# Side-chain substitutions in a minibinder against a DUF1508 domain-containing protein

The target was a DUF1508 domain-containing protein from *Pseudomonas nicosulfuronedens*, and the sequence used may represent one domain of it. The binding site centred on a β-strand near its N-terminus, with contributions from neighbouring strands, loops and a helix.

Target sequence: MAEVAYFFIYKDAAKEWRWRFTAKNSKIIAVSSEGYHNLSDCEHSISLLKEQGPTGPVIGDDDYDRLRK

Starting binder, 79 residues: SNSRLLIVILDPDTGIVYIIFEEDGEERRVEYNLGKDPDIAEARIYLAARDMERRYGISADDVLAPLEDALEVIREEAQ

This is the structural model for those sequences.
Amino acid sequence: MAEVAYFFIYKDAAKEWRWRFTAKNSKIIAVSSEGYHNLSDCEHSISLLKEQGPTGPVIGDDDYDRLRK
Amino acid sequence: SNSRLLIVILDPDTGIVYIIFEEDGEERRVEYNLGKDPDIAEARIYLAARDMERRYGISADDVLAPLEDALEVIREEAQ
């Protein structure tokens, strides 16, 4: 059984680049927000997520804050 | 193992898949021609997975997972 997390990048039928992220439990947990005309822009969006995601705050409404610490 | 998978990229217009991985802290990039015929591509993902395991020590099962994603795109494009 695979135990790998990975990004998969592909060009879609509309000829735009997209990505999806598969977690170690084999579930897709994130996808690109849009299609990109250039592969480099698609790759750049992954780089931003890798760089900024770990430190990005989770911001919720009052219900979220009440349920989480 | 000192090697881990990072990104797999499929260009269905060429049938070439690119595998980006880390080996001993350094990013490496290899490519395999899967082709645009789904039946041929299906055989080739197994060959590529074995080749990655033999050359770089990334388990064939781990490599095969994103290669199956690539095969599905090739199948969809062939319809």

All structures described here, and all gains, losses and neutral effects, were computed rather than measured.

In the starting model, the binder's first strand paired with the target's strand through backbone hydrogen bonds to Phe7 and Ile9. The binder's second helix lay against target Tyr6, Phe8 and Tyr10. Each mutant was made from, and compared with, the baseline, meaning the best design up to that point. Substituted residues always belong to the binder.

## Leu6 to Ile and Asp13 to Glu

In the presence of Leu6 to Ile and Asp13 to Glu, predicted binding appeared diminished. Position 6, in the first strand, kept its backbone hydrogen bond to target Phe7. In the following loop, Asp13 had formed salt bridges with target Lys11 and Lys15, whereas the longer Glu engaged only Lys11. The missing bridge may have contributed, but the two substitutions were not separated, and neither was kept.

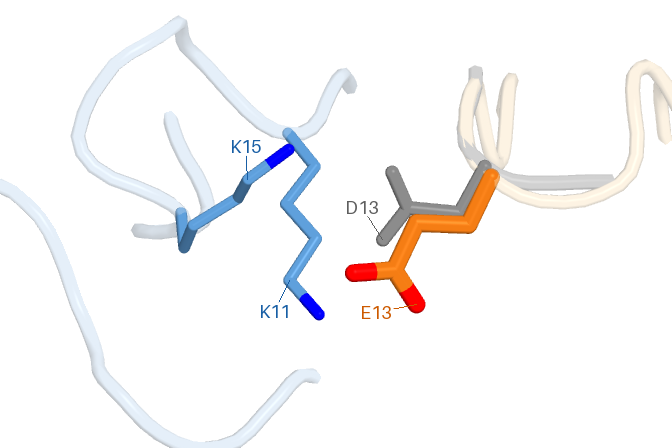
Asp13 to Glu near target Lys11 and Lys15, with the old side chain in gray, the new one in orange and target residues in blue. Throughout, dashed lines are the polar contacts of just the one model drawn; the text counts only contacts that most of the models share.

## Asp13 to Gln

When introduced into this binder, Asp13 to Gln impaired predicted binding. The neutral amide rested against target Lys15 but formed neither of the aspartate's salt bridges, suggesting that the two lysines favored a negative charge in this loop. Asp13 was retained.

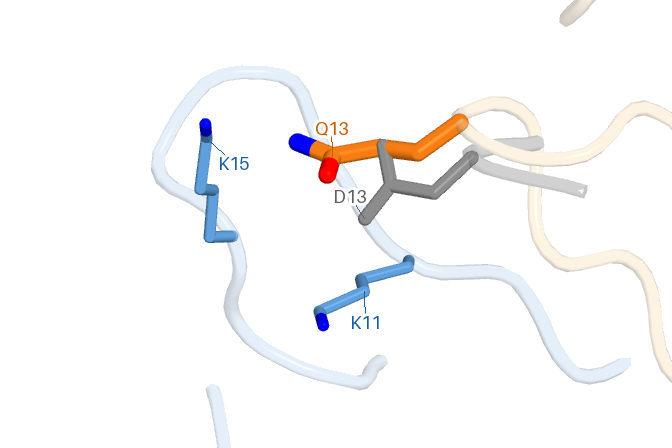
Asp13 to Gln, with target Lys11 and Lys15.

## Asp11 to Tyr

Carrying Asp11 to Tyr, the binder formed a predicted interaction that roughly matched the baseline's. Asp11, at the end of the first strand, had paired with target Lys11 and lain against Trp17. Tyr kept only the Trp17 contact, and binder Asp13 also lost its bridge to Lys11. Aromatic packing may have offset the lost charge pairs. The baseline was unchanged.

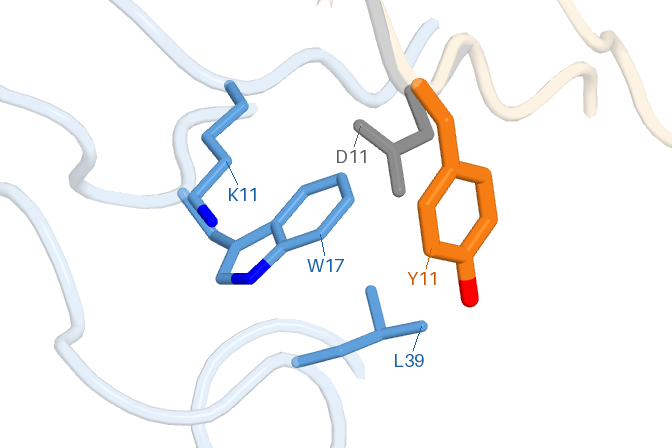
Asp11 to Tyr, with target Lys11, Trp17 and Leu39.

## Asp69 to Met

Asp69 to Met merited attention because it severely impaired predicted binding. From the second helix, Asp69 had hydrogen-bonded to target Tyr6, contacted Phe8 and formed a salt bridge with Arg20. The mutant could not be placed reliably on the target. Methionine can replace neither polar interaction, which probably explained its poor showing, and it was rejected.

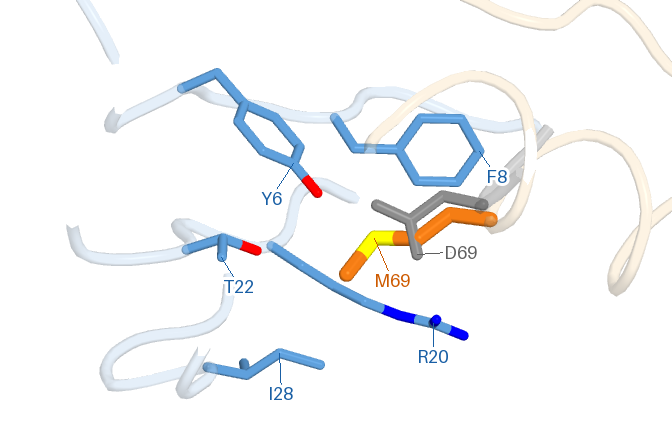
Asp69 to Met, with target residues including Tyr6, Phe8 and Arg20.

## Leu5 to Met and Leu10 to Phe

With Leu5 to Met and Leu10 to Phe present, predicted binding appeared enhanced. In the loop preceding the first strand, Leu5 had contacted target Val4, while the longer, flexible Met reached Phe7 and Phe21. Within the strand, Phe10 preserved the leucine's contact with target Phe8 and its backbone bond to Ile9, and added a backbone bond to Lys11.

Binder Leu6 gained contact with target Val4 and a backbone bond to Ala5, so strand pairing extended at both ends. Binder Asp69 also settled against Tyr6, although binder Ile7 lost contact with target Ile9. Longer pairing and packing against aromatic rings plausibly explained the gain, which could not be assigned to either substitution alone. This mutant became the baseline.

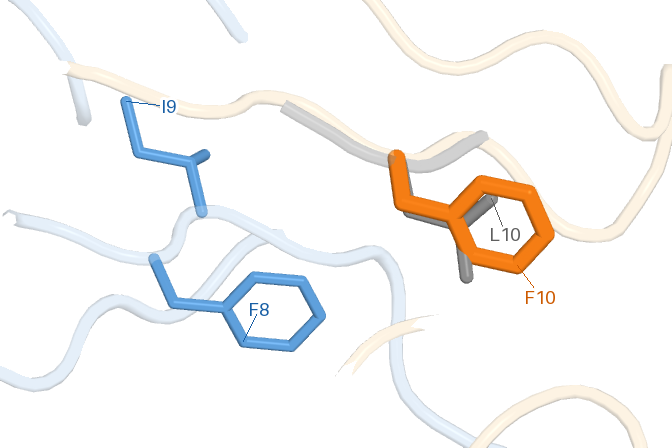
Leu10 to Phe, with target Phe8 and Ile9.

## Met5 to Ile and Ile7 to Arg

Introduced together, Met5 to Ile and Ile7 to Arg weakened predicted binding. Ile5 made no consistent contact in place of the methionine's packing against target Phe7 and Phe21. In the first strand, Arg7 exchanged the isoleucine's contact with Phe7 for a salt bridge to target Glu43. Binder Ala65 gained a hydrogen bond to Tyr6, but Leu6 lost its Val4 contact and its backbone bonds to Ala5 and Phe7. The new polar contacts apparently did not compensate for lost packing and a frayed strand. Both substitutions were discarded.

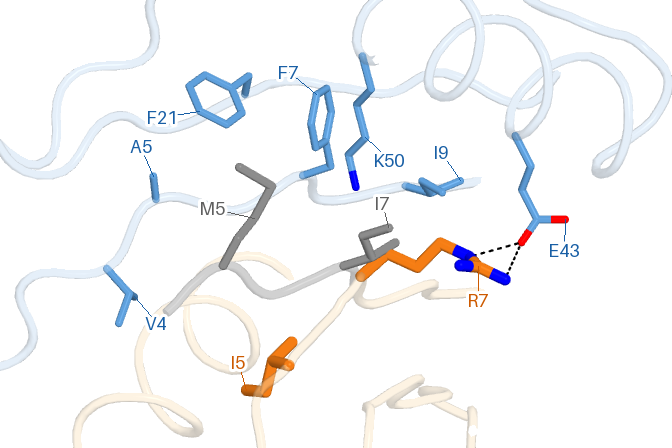
Ile7 to Arg and Met5 to Ile, with target residues including Phe7, Phe21 and Glu43.

## Val8 to Ile and Asp13 to Glu

Bearing Val8 to Ile and Asp13 to Glu, the binder was predicted to bind about as well as the baseline. Midway along the first strand, Ile8 kept the valine's backbone bonds to target Phe7 and Ile9 and its contact with Phe8. It also reached Tyr6, while binder Ala65 lost contact with that ring. Glu13 this time maintained both lysine salt bridges and lay against Lys15, so glutamate did not invariably break that pairing. These conservative changes were not carried forward.

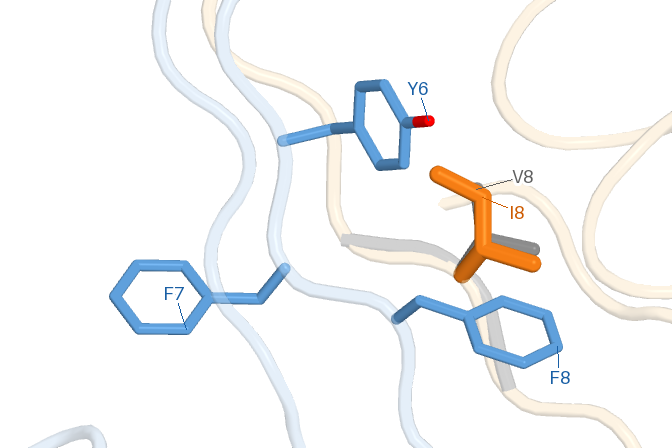
Val8 to Ile, with target Tyr6, Phe7 and Phe8.

## Leu6 to Phe

Leu6 to Phe was of interest because it left predicted binding essentially unmoved. Like leucine, Phe contacted target Val4 and supported backbone bonds to Ala5 and Phe7, although neighbouring Ile7 lost contact with target Phe7. The position seemed to accommodate a larger hydrophobic group without profiting from it. Leu6 stayed.

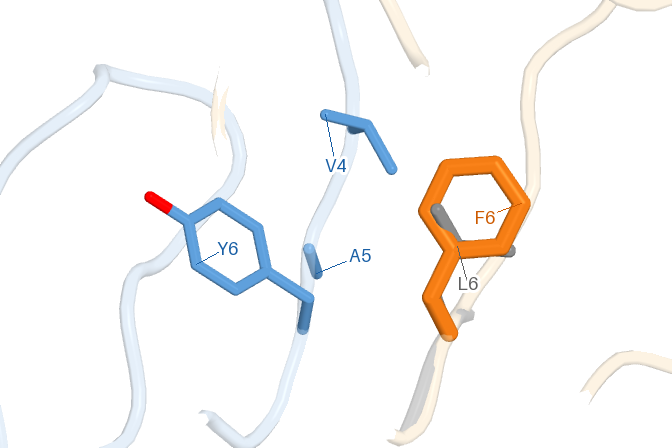
Leu6 to Phe, with target Val4, Ala5 and Tyr6.

## Ile7 to Glu

In the presence of Ile7 to Glu, predicted binding appeared greatly diminished. Ile7 had rested on target Phe7, and the mutant yielded no dependable binding arrangement. A carboxylate against this hydrophobic surface would be costly to strip of water, and might also be repelled by nearby target Glu43. The substitution was rejected.

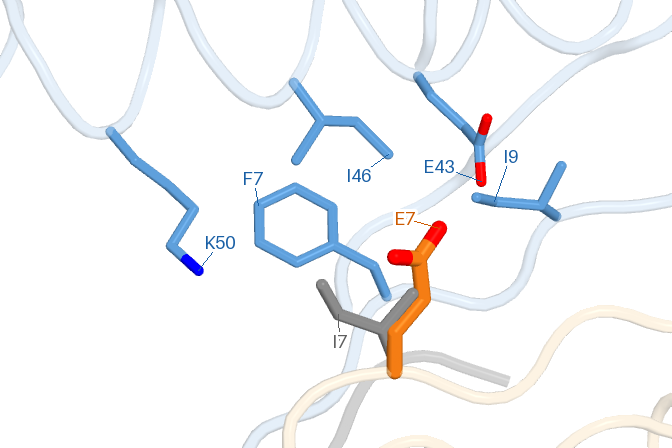
Ile7 to Glu, laid onto the earlier design's pose, with target residues including Phe7, Ile9 and Glu43.

## Ser1 to Leu

When introduced into the binder, Ser1 to Leu had no appreciable effect on predicted binding. Neither residue made lasting contact with the target from the N-terminal loop, so the added hydrophobic group apparently had no partner. Binder Ile7 lost its contact with target Phe7, for no evident reason. Ser1 was retained.

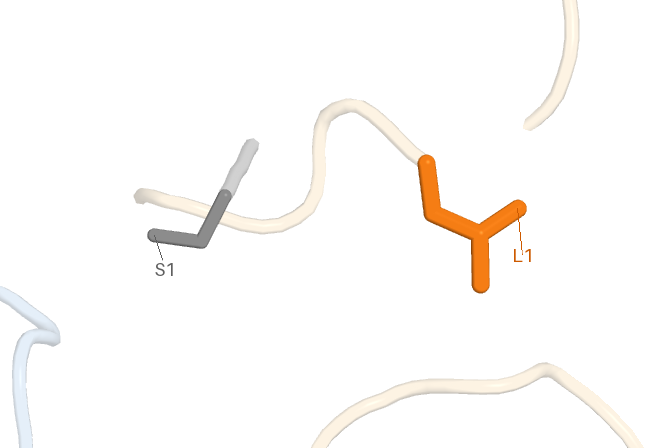
Ser1 to Leu, with the old binder laid onto the new pose and no target residue close enough to be drawn.

## Asp11 to Tyr and Ala70 to His

Carrying Asp11 to Tyr and Ala70 to His, the binder formed a far weaker predicted interaction than the baseline. Asp11 had engaged target Lys11 and Trp17, and Ala70, in the second helix, had sat against Phe8. The mutant's placement was too uncertain to assign new contacts. Because Tyr11 alone had been tolerated, crowding of Phe8 by the bulkier histidine was the likelier cause, although that earlier test used a different baseline. Neither change was adopted.

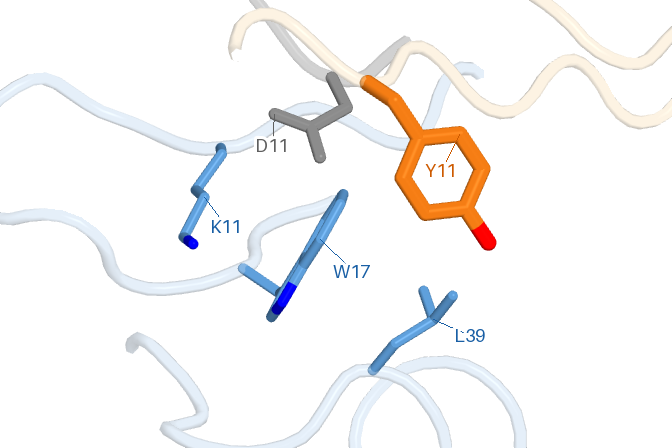
Asp11 to Tyr, with target Lys11, Trp17 and Leu39.

## Arg4 to Pro

Arg4 to Pro deserved a look because it improved predicted binding. Both residues only grazed target Val4 and Ala5 from the N-terminal loop, so their contacts did not explain the result. Proline restricts backbone motion and may have steadied the approach to the first strand. This mutant became the baseline.

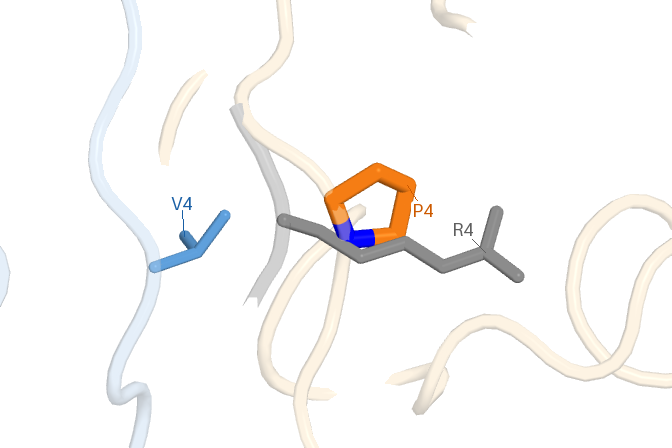
Arg4 to Pro, with target Val4.

## Leu6 to Arg and Pro12 to Lys

With Leu6 to Arg and Pro12 to Lys in place, predicted binding appeared sharply reduced. Arg6 kept the backbone bond to target Phe7, lost those leucine contacts that involved Val4 and Ala5, and brought a positive charge close to target Lys50. In the loop after the strand, Lys12 retained the proline's contact with target Lys11 and added a hydrogen bond to the backbone of target Asp12.

Binder Met5 shifted from target Phe7 to Val4, Phe10 lost its backbone bond to Lys11, and smaller packing changes occurred at Ile7 and Asp13. Charge repulsion and pairing shortened at both ends could account for the decline, though neither substitution was isolated. Both were discarded.

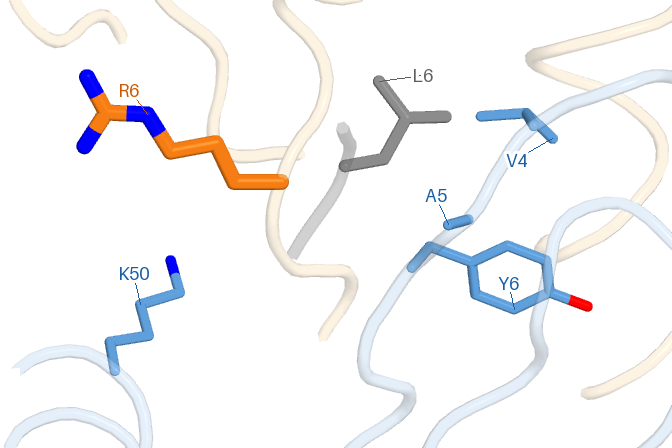
Leu6 to Arg, with target Val4, Ala5, Tyr6 and Lys50.

## Ile7 to Glu with Pro4 in the baseline

Introduced into the Pro4 baseline, Ile7 to Glu strongly impaired predicted binding. With the isoleucine that contacted target Phe7 replaced, no credible complex emerged. Any benefit from Pro4 evidently did not offset an acid at this position, and Ile7 was kept.

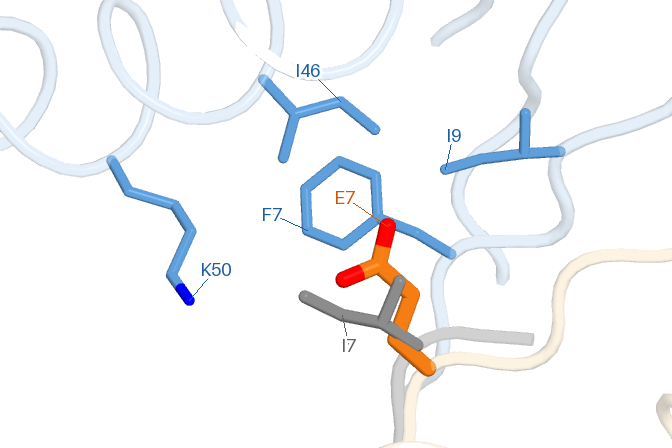
Ile7 to Glu, laid onto the earlier design's pose, with target Phe7, Ile9, Ile46 and Lys50.

## Leu6 to Lys and Asp61 to Gly

Carrying Leu6 to Lys and Asp61 to Gly, the binder was predicted to bind far more weakly than the baseline. Lys6 kept the backbone bond to target Phe7 but lost the Val4 contact and the bond to Ala5. In the second helix, Asp61 had hydrogen-bonded to the backbone of target Met1, whereas Gly merely brushed Ala2.

Binder Met5 again moved from target Phe7 to Val4. Binder Ile7 gained contact with target Ile9, while binder Ile9 lost Trp17 and Leu39. The resemblance to the Arg6 mutant suggested that a positive charge suited position 6 poorly, although glycine may also have destabilized the helix. The pair was rejected.

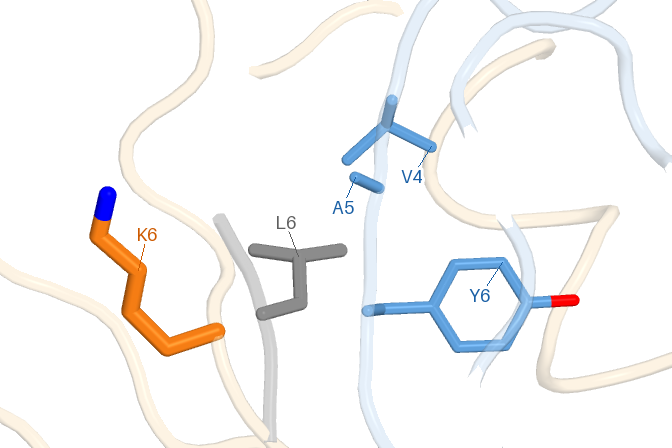
Leu6 to Lys, with target Val4, Ala5 and Tyr6.

## Ile7 to Glu and Ile58 to Val

The combination of Ile7 to Glu and Ile58 to Val was notable because it greatly impaired predicted binding. Ile7 had contacted target Phe7, while Ile58 lay in a loop with no persistent target contact. The mutant could not be positioned with confidence. Glu7 alone had behaved the same way and was sufficient to explain the result, leaving the effect of Val58 unknown. Neither was kept.

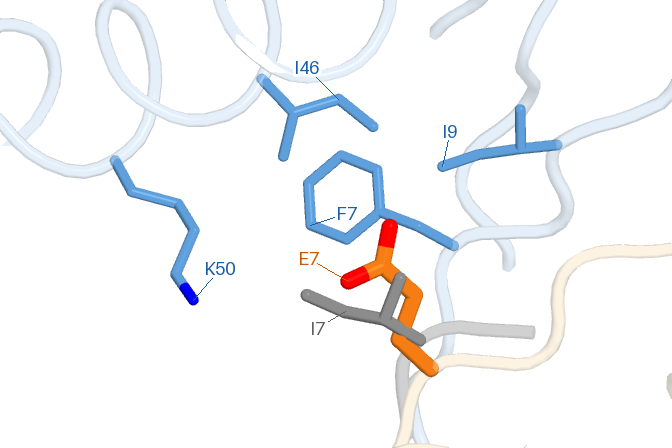
Ile7 to Glu, laid onto the earlier design's pose, with target Phe7, Ile9, Ile46 and Lys50.

## The best design and the target's preferences

The best design combined Arg4 to Pro, Leu5 to Met and Leu10 to Phe. It was predicted to bind far better than the starting binder, through a confidently modelled interface.

Final sequence: SNSPMLIVIFDPDTGIVYIIFEEDGEERRVEYNLGKDPDIAEARIYLAARDMERRYGISADDVLAPLEDALEVIREEAQ

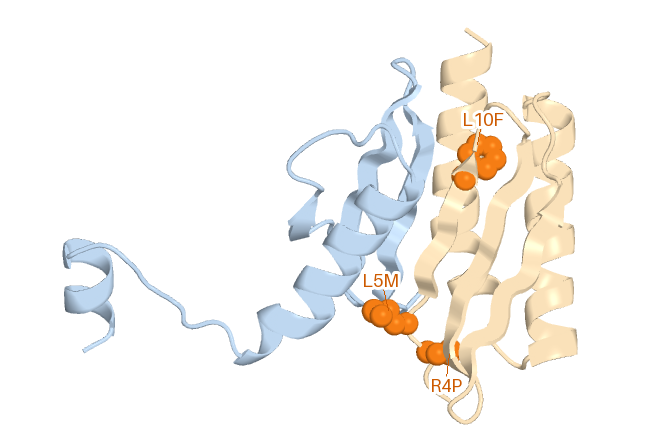
The whole final complex, with the target in pale blue, the binder in pale orange and side chains that differ from the start as orange spheres.

The predictions favored an extended strand pairing, with binder residues 6, 8 and 10 bonded to the backbone of target Ala5, Phe7, Ile9 and Lys11. Hydrophobic side chains flanked these bonds. Binder Met5 and Ile7 met target Phe7, Leu6 met Val4, Val8 and Phe10 met Phe8, and Ile9 met target Ile9, Trp17 and Leu39. Proline was preferred to arginine just before this segment.

Around that core, the models favored an acid at binder position 13 for target Lys11 and Lys15, and Asp69 for Tyr6 and Arg20. Position 11 tolerated either Asp or Tyr against Trp17. The second helix covered the target's aromatic residues with the compact Ala65, Pro66, Ala70 and Val73, while Asp61 and Asp62 bonded to its N-terminal backbone.

The predictions argued most clearly against Glu at position 7 and against removing the acid at 13 or 69. On the less direct evidence of paired substitutions, they also disfavored positive charge at positions 6 and 7 and a bulky residue at 70.